Substitutions in a nanobody modelled against a Pedobacter Arm DNA-binding domain-containing protein

The target is an Arm DNA-binding domain-containing protein from Pedobacter, possibly a single domain of it.

Target sequence: MKKHCKLSILFWLWKAKAAKDGKAPIYARLTIDNENVEMSTGRKVLPEFWDNNSKTVKEKGVEGKKTNSHLRDMTVDSERLYTVLQSRYDQIDPGLLKMLYKNPFDQKLKLQWKKKFYPR

Starting nanobody, numbered sequentially along the chain: QVQLQESGGGLVQAGGSLRLSCAASGTTLSDNFNGWYRQAPGKERELVASIFGTGNTNYADSVKGRFTISRDNAKNTVYLQMNSLKPEDTAVYYCAVLVLGAAGWPDSEIYWGQGTQVTVSS

Here is the predicted structure of the unmutated complex.
């Protein structure tokens, strides 16, 4: 039976990209083995509301709850997708995971990844 | 075995709204990638919106803020809520499902519905 590295997902606040309203975007770092990629979560938060220990938004209202729910959904969906890929491949590039998460219907990308995994 | 049935199309005035539905059988929508495509006369079919898993969504730039994709897992149905419709949105809208096979995305297949006409008059 094949063993696969665990998918690690880390959320982080990109303070340097804060907008004029002070909100900074939250990014997700996906790591498999020693490879990683980053993707936008599409959510922003004021830095004072970011809990860097728990990697969540401090719960203050509807928007904070929506953001935390979104981050949890991204984790669940990424782990589910990773489980599907593990059934087929010995090693999984986190770039493939990000690409499927962001562009699942892109036929050109599908062909490029098929050639990479099935060169003949 | 996978069957997709669209409904909810029709004629609507600019600025109006429509809600498209796509009922699926032979596959569980929440296990797969779901999408809406459209094809205007003389143009190629284009992706409008997609949804995966717990509700992660993506939209074409031309419809962002106006269209919303959603899914009712109990009814195994995916929806496209179309607001602030423009004549440029006139097209046949197709429901699509990308079914992940045992091999994952590279070996997946896209299944299409028959399409539903949306006509937006000025």
């Amino acid at each position: 039976m094949k063993k696969h590295c665990k998918l690690s997902i880390l959320f982080w606040l990109w303070k340097a990209k804060a907008a004029k309203d002070g909100k900074a975007p939250i990014y997700a770092r996906l790591t498999i083995d020693n490879e990683n990629v980053e993707m936008s979560t599409g959510r922003k938060v004021l830095p004072e509301f970011w809990d860097n220990n728990s990697k969540t938004v401090k719960e203050k209202g509807v928007e904070g709850k929506k953001t935390n729910s979104h981050l949890r959904d991204m984790t669940v969906d990424s782990e589910r997708l990773y489980t599907v890929l593990q059934s087929r491949y010995d090693q999984i590039d986190p770039g493939l995971l990000k690409m499927l998460y962001k562009n699942p219907f892109d036929q050109k990308l599908k062909l490029q990844w098929k050639k990479k995994f099935y060169p003949r | 075995q996978v069957q997709l049935q669209e409904s909810g199309g029709g004629l609507v005035q600019a600025g109006g709204s429509l809600r498209l539905s796509c009922a699926a059988s032979g596959t569980t929508l929440s296990d797969n990638f779901n999408g809406w495509y459209r094809q205007a006369p003389g143009k190629e079919r284009e992706l409008v919106a997609s949804i995966f898993g717990t509700g992660n969504t993506n939209y074409a730039d031309s419809v962002k803020g106006r269209f919303t994709i959603s899914r009712d897992n109990a009814k195994n149905t995916v929806y496209l809520q179309m607001n602030s419709l423009k004549p440029e949105d006139t097209a046949v809208y197709y429901c699509a499902v990308l079914v992940l096979g045992a091999a994952g995305w590279p070996d997946s297949e896209i299944y299409w519905g028959q399409g539903t006409q949306v006509t937006v008059s000025s």

Every structure and binding outcome described here is computed, not measured.

The first mutant combines T54G in CDR2 with W105F in CDR3, and its predicted binding is weaker than that of the starting design. Originally, T54 packs against target D73 and D77 and hydrogen-bonds to D77, while W105 rests on target L100. Glycine removes a side-chain hydrogen bond, a possible cost, but the mutant cannot be placed reliably. The starting design remains the incumbent.

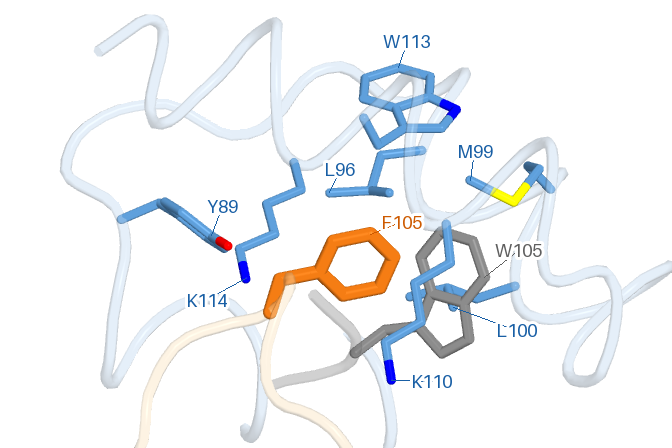
W105F overlaid on the earlier pose near target L100, K110 and K114, with the old side chain gray, the new one orange and target residues blue. Only one of the repeated predictions is pictured each time, with dashes for its possible hydrogen bonds; only those that persist from model to model count as bonds in the text.

G104N with P106A, both in CDR3, leaves predicted binding essentially unchanged. N104 only grazes the target, and alanine keeps the proline's contact with target K114. Binder G101 gains a backbone hydrogen bond to target Y89, perhaps offsetting CDR2 contacts lost at target D73 and D77. Neither change is kept.

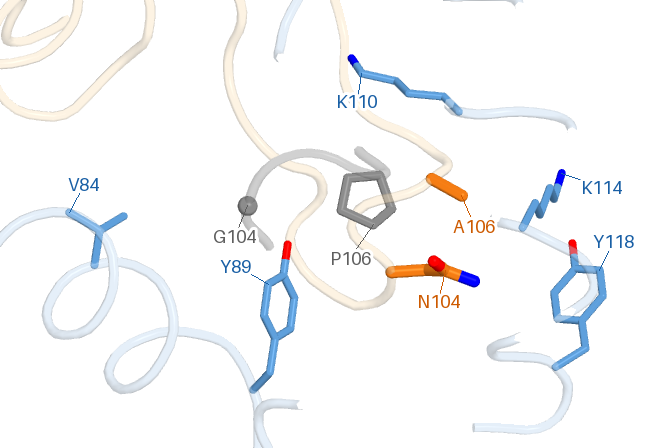
P106A and G104N with target V84, Y89, K114 and Y118.

T54Y in CDR2, joined by L98I and W105F in CDR3, gives a better predicted binder. Y54 retains the packing on target D73 and the backbone bond to D77, and I98 still meets target F105. Binder F105 now reaches target L81, V84 and L85 as well as L100, suggesting that the smaller ring suits this hydrophobic patch. Since W105F also appears in the weaker first mutant, its partners evidently matter. This mutant becomes the incumbent.

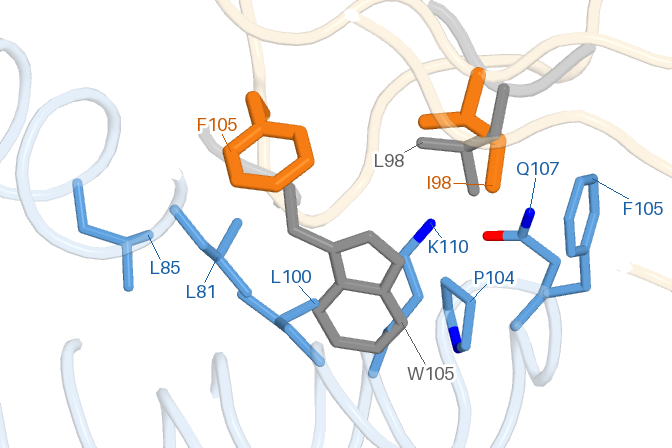
W105F and L98I with target L81, L85, L100 and F105.

The CDR2 pair S50R and G55N is strongly disfavored by the calculation, which finds no dependable pose. In the incumbent, S50 lies against target F105 and the backbone of G55 bonds to target D77. A long, charged arginine may not fit beside that ring, although its effect cannot be separated from the asparagine's.

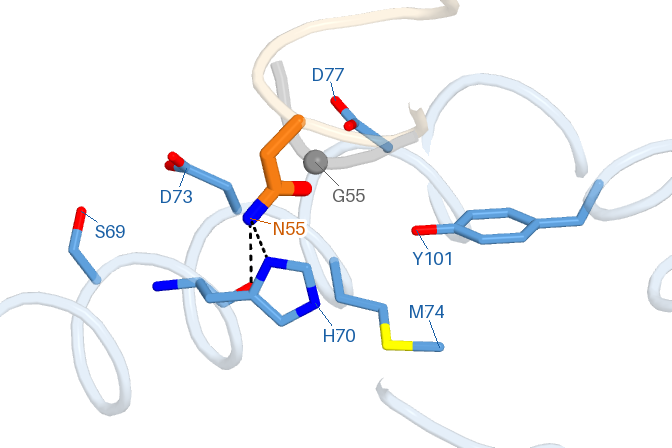
G55N with target D73, M74, D77 and Y101.

With A96R and P106I in CDR3, predicted binding is much weaker, and the placement is again uncertain. A96 sits at the edge of target F105, so arginine may crowd the same ring. Isoleucine replaces a proline that packs on target Y89 and L100 and makes a backbone bond to K110. Both changes are discarded.

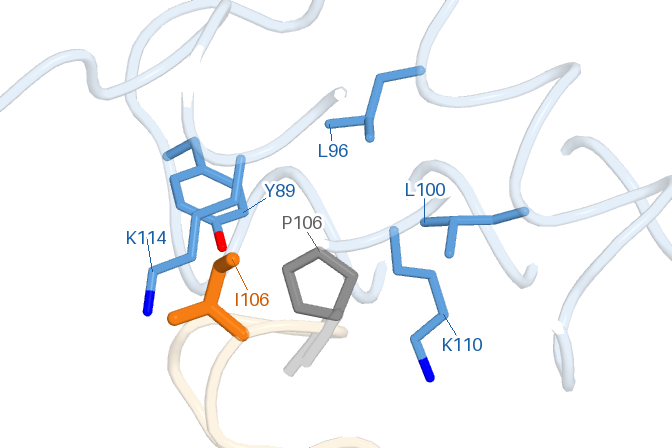
P106I overlaid on the earlier pose beside target Y89, L100 and K110.

The calculation rates G104Y with P106M, also in CDR3, about level with the incumbent. G104 only brushes target R88, and tyrosine finds no consistent partner. M106 extends the proline's packing to target L96, K110 and K114 but lacks its backbone bond. Broader contact brings no net gain here, and the incumbent stands.

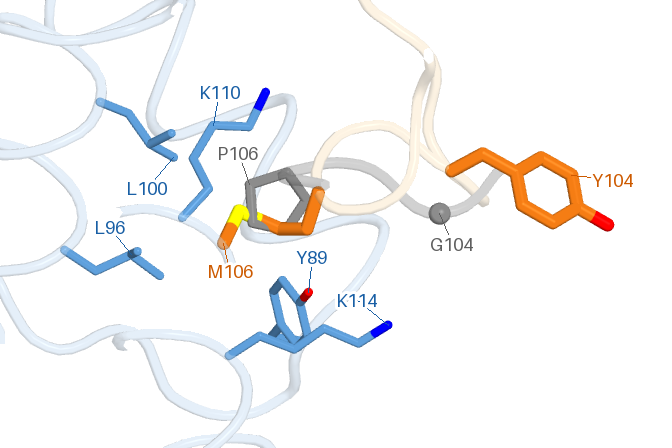
G104Y and P106M with target Y89, L96, L100, K110 and K114.

F33L in CDR1 with I98H in CDR3 makes a far poorer predicted binder, with no reliable pose. Incumbent F33 packs on target L81, P104 and F105, and I98 shares the last of these. Shrinking one side chain and making the other polar probably undermines this hydrophobic cluster.

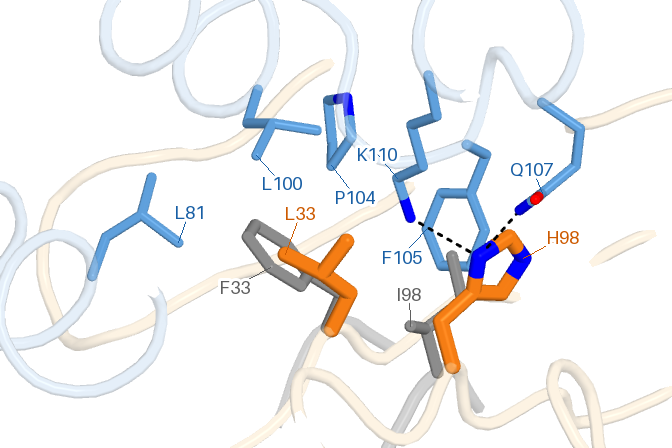
F33L and I98H with target L81, L100, P104 and F105.

Predicted binding is stronger with D31F in CDR1 and D107M in CDR3. The aspartates form salt bridges to target R80 and K114, respectively. In their place, F31 packs on R80 and bonds to it through the backbone, while M107 lies against target K110, L111 and K114. Packing on the leucine and the aliphatic stems of the basic residues may outweigh exposed charge pairs. Both changes carry forward.

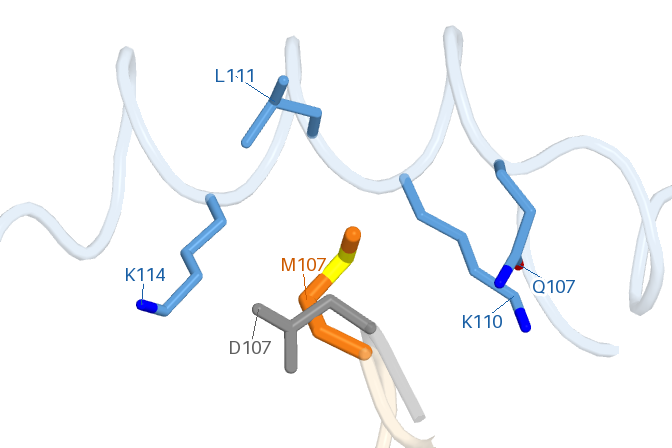
D107M with target Q107, K110, L111 and K114.

F52D in CDR2, with F105A and S108N in CDR3, is heavily disfavored by the calculation and yields no trustworthy pose. Incumbent F52 packs on target D77 and L81, and binder F105 covers L81, V84 and L85, whereas S108 is peripheral. Losing both rings while placing an acid near D77 is a plausible cause.

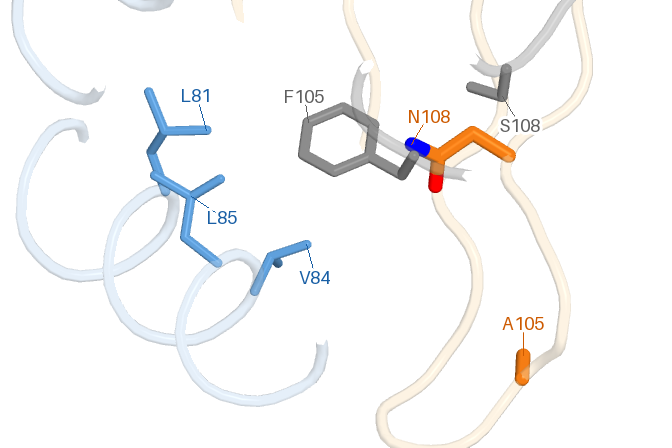
F105A and S108N overlaid on the earlier pose, with target L81, V84 and L85.

The CDR2 changes S50L and G53D also make predicted binding much weaker and leave the pose unresolved. Leucine needs more room than serine beside target F105, and aspartate brings a like charge to a position bordering target D77. Either could be responsible, and neither is retained.

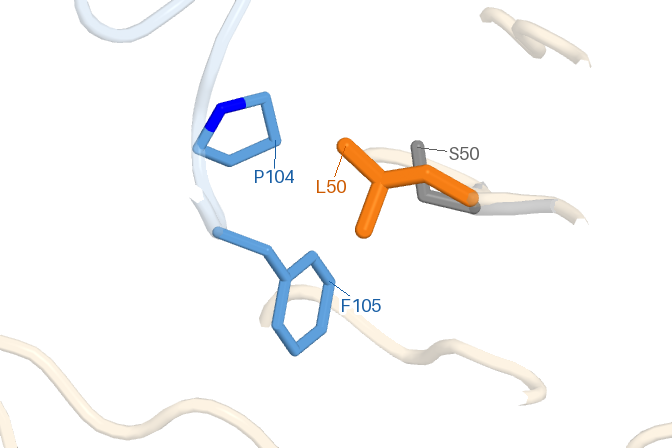
S50L overlaid on the earlier pose next to target P104 and F105.

Combining G35Y, F52I and I98L, one in each CDR, produces a much poorer predicted binder. The nanobody shifts. Y35 packs on target P104, I52 trades target D77 and L81 for Y101, and L98 moves from target F105 to L100. Binder F33 loses target P104 and F105, suggesting that tyrosine displaces the loop that glycine accommodates. The incumbent stays.

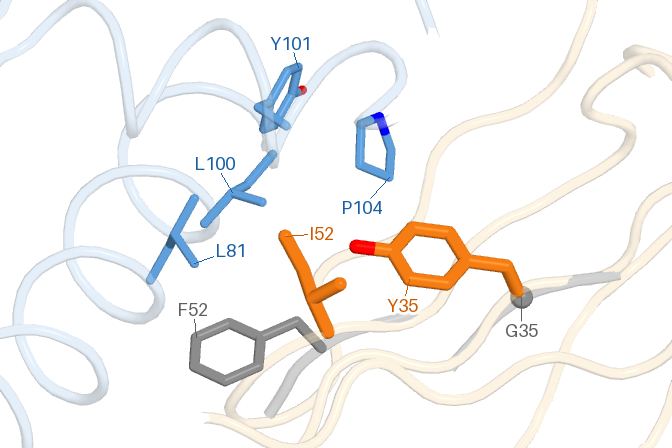
F52I and G35Y with target L81, L100, Y101 and P104, the old binder overlaid on the new pose.

G55S with N56S in CDR2 is favored by the calculation. S55 keeps the glycine's backbone bond to target D77, adds side-chain hydrogen bonds to D77 and Y101, and packs on D73 and M74. A small hydroxyl appears well matched to this polar site. S56 preserves the asparagine's contacts with Y101, and binder N58 gains a bond to the backbone of target K102, although F31 loses target R80. This mutant is the new incumbent.

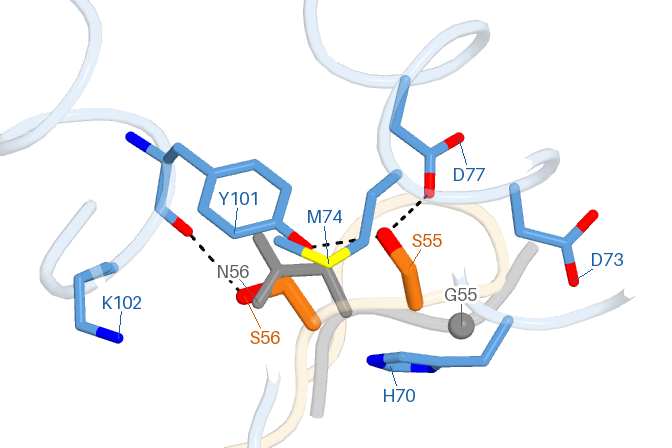
G55S and N56S with target D73, M74, D77, Y101 and K102.

Predicted binding is far weaker for F33V, G53K and A102L, in CDR1, CDR2 and CDR3 respectively. V33 holds target P104 and F105 but loses the phenylalanine's contacts with L81 and L100. K53 only skims target D77, forming no salt bridge, and L102 packs on target V84 where alanine made a backbone bond to R88. The pose shifts, drawing binder L47 and S50 off target F105, and the changes are dropped.

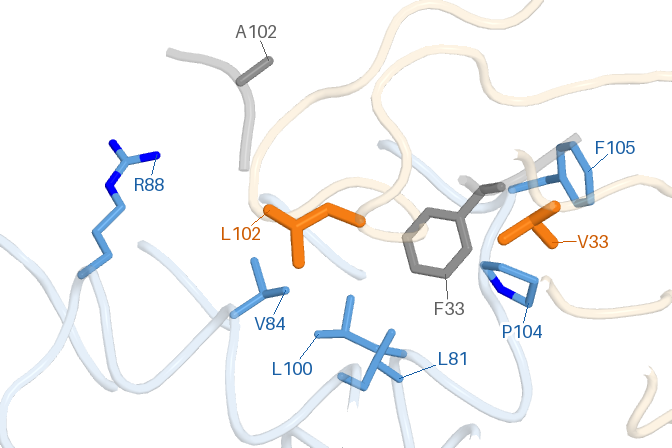
F33V and A102L with target L81, V84, R88, L100, P104 and F105.

S50N in CDR2, with G101L and F105Y in CDR3, is a much poorer predicted binder than the incumbent. N50 still touches target F105, but L101 exchanges the glycine's backbone bond to target R88 for packing on V84. Binder Y105 leaves target L81, V84 and L85 for K114, possibly because its hydroxyl suits that nonpolar patch poorly. None of these changes is kept.

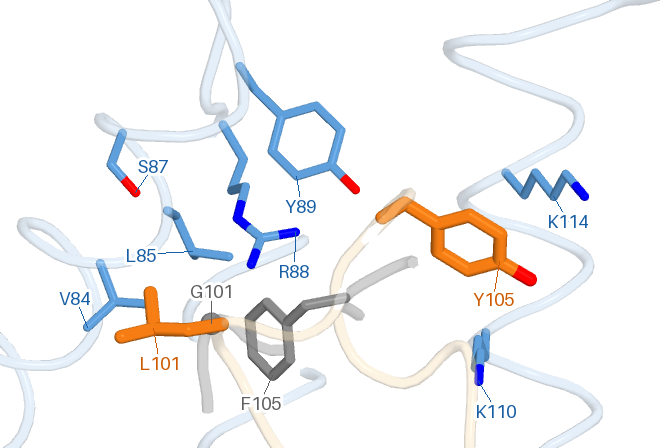
F105Y and G101L with target V84, L85, R88 and K114.

The calculation strongly disfavors S55G in CDR2 paired with P106A in CDR3. Glycine gives up the serine's bonds to target D77 and Y101 and scarcely contacts the helix. A106 keeps target L100 and the backbone bond to K110 but loses Y89, while binder M107 slips off K110 and L111. Because P106A appears in an earlier neutral mutant, the lost serine is the likelier cause, though the backgrounds differ.

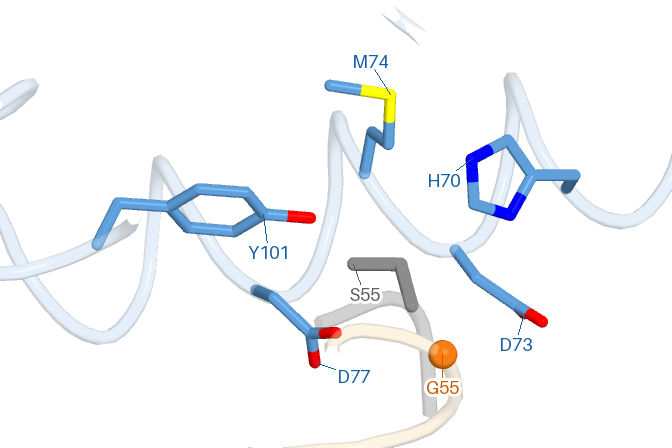
S55G with target H70, D73, M74, D77 and Y101.

The best design carries D31F, T54Y, G55S, N56S, L98I, W105F and D107M. It has a confidently modelled interface and much stronger predicted binding than the start.

Final sequence: QVQLQESGGGLVQAGGSLRLSCAASGTTLSFNFNGWYRQAPGKERELVASIFGYSSTNYADSVKGRFTISRDNAKNTVYLQMNSLKPEDTAVYYCAVIVLGAAGFPMSEIYWGQGTQVTVSS

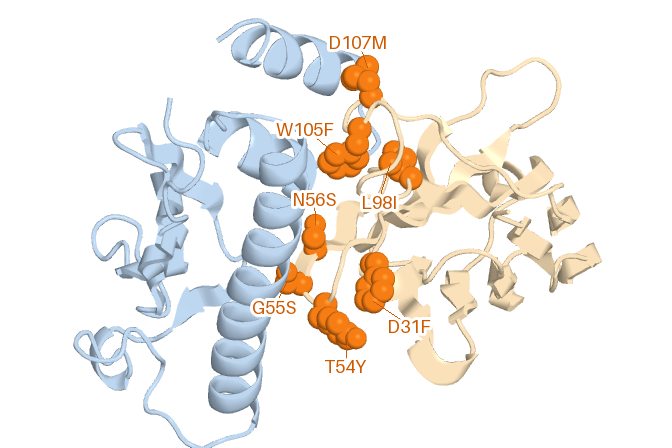
The final complex, with the target pale blue, the binder pale orange and changed side chains as orange spheres.

Overall, the predictions favor a hydrophobic core: phenylalanines at binder positions 33, 52 and 105 around target L81, with Y37, L47 and I98 surrounding target F105. They favor small residues at binder 35, 50, 53 and 96, serine at 55 to bond with target D77 and Y101, and methionine at 107 against target K110, L111 and K114. Binder G101 and A102 supply backbone bonds to target R88, while position 104 appears to contribute little. Although the changes come only in combination, the calculations argue against shrinking the core rings or making them polar, crowding target F105, and placing an acid beside target D77.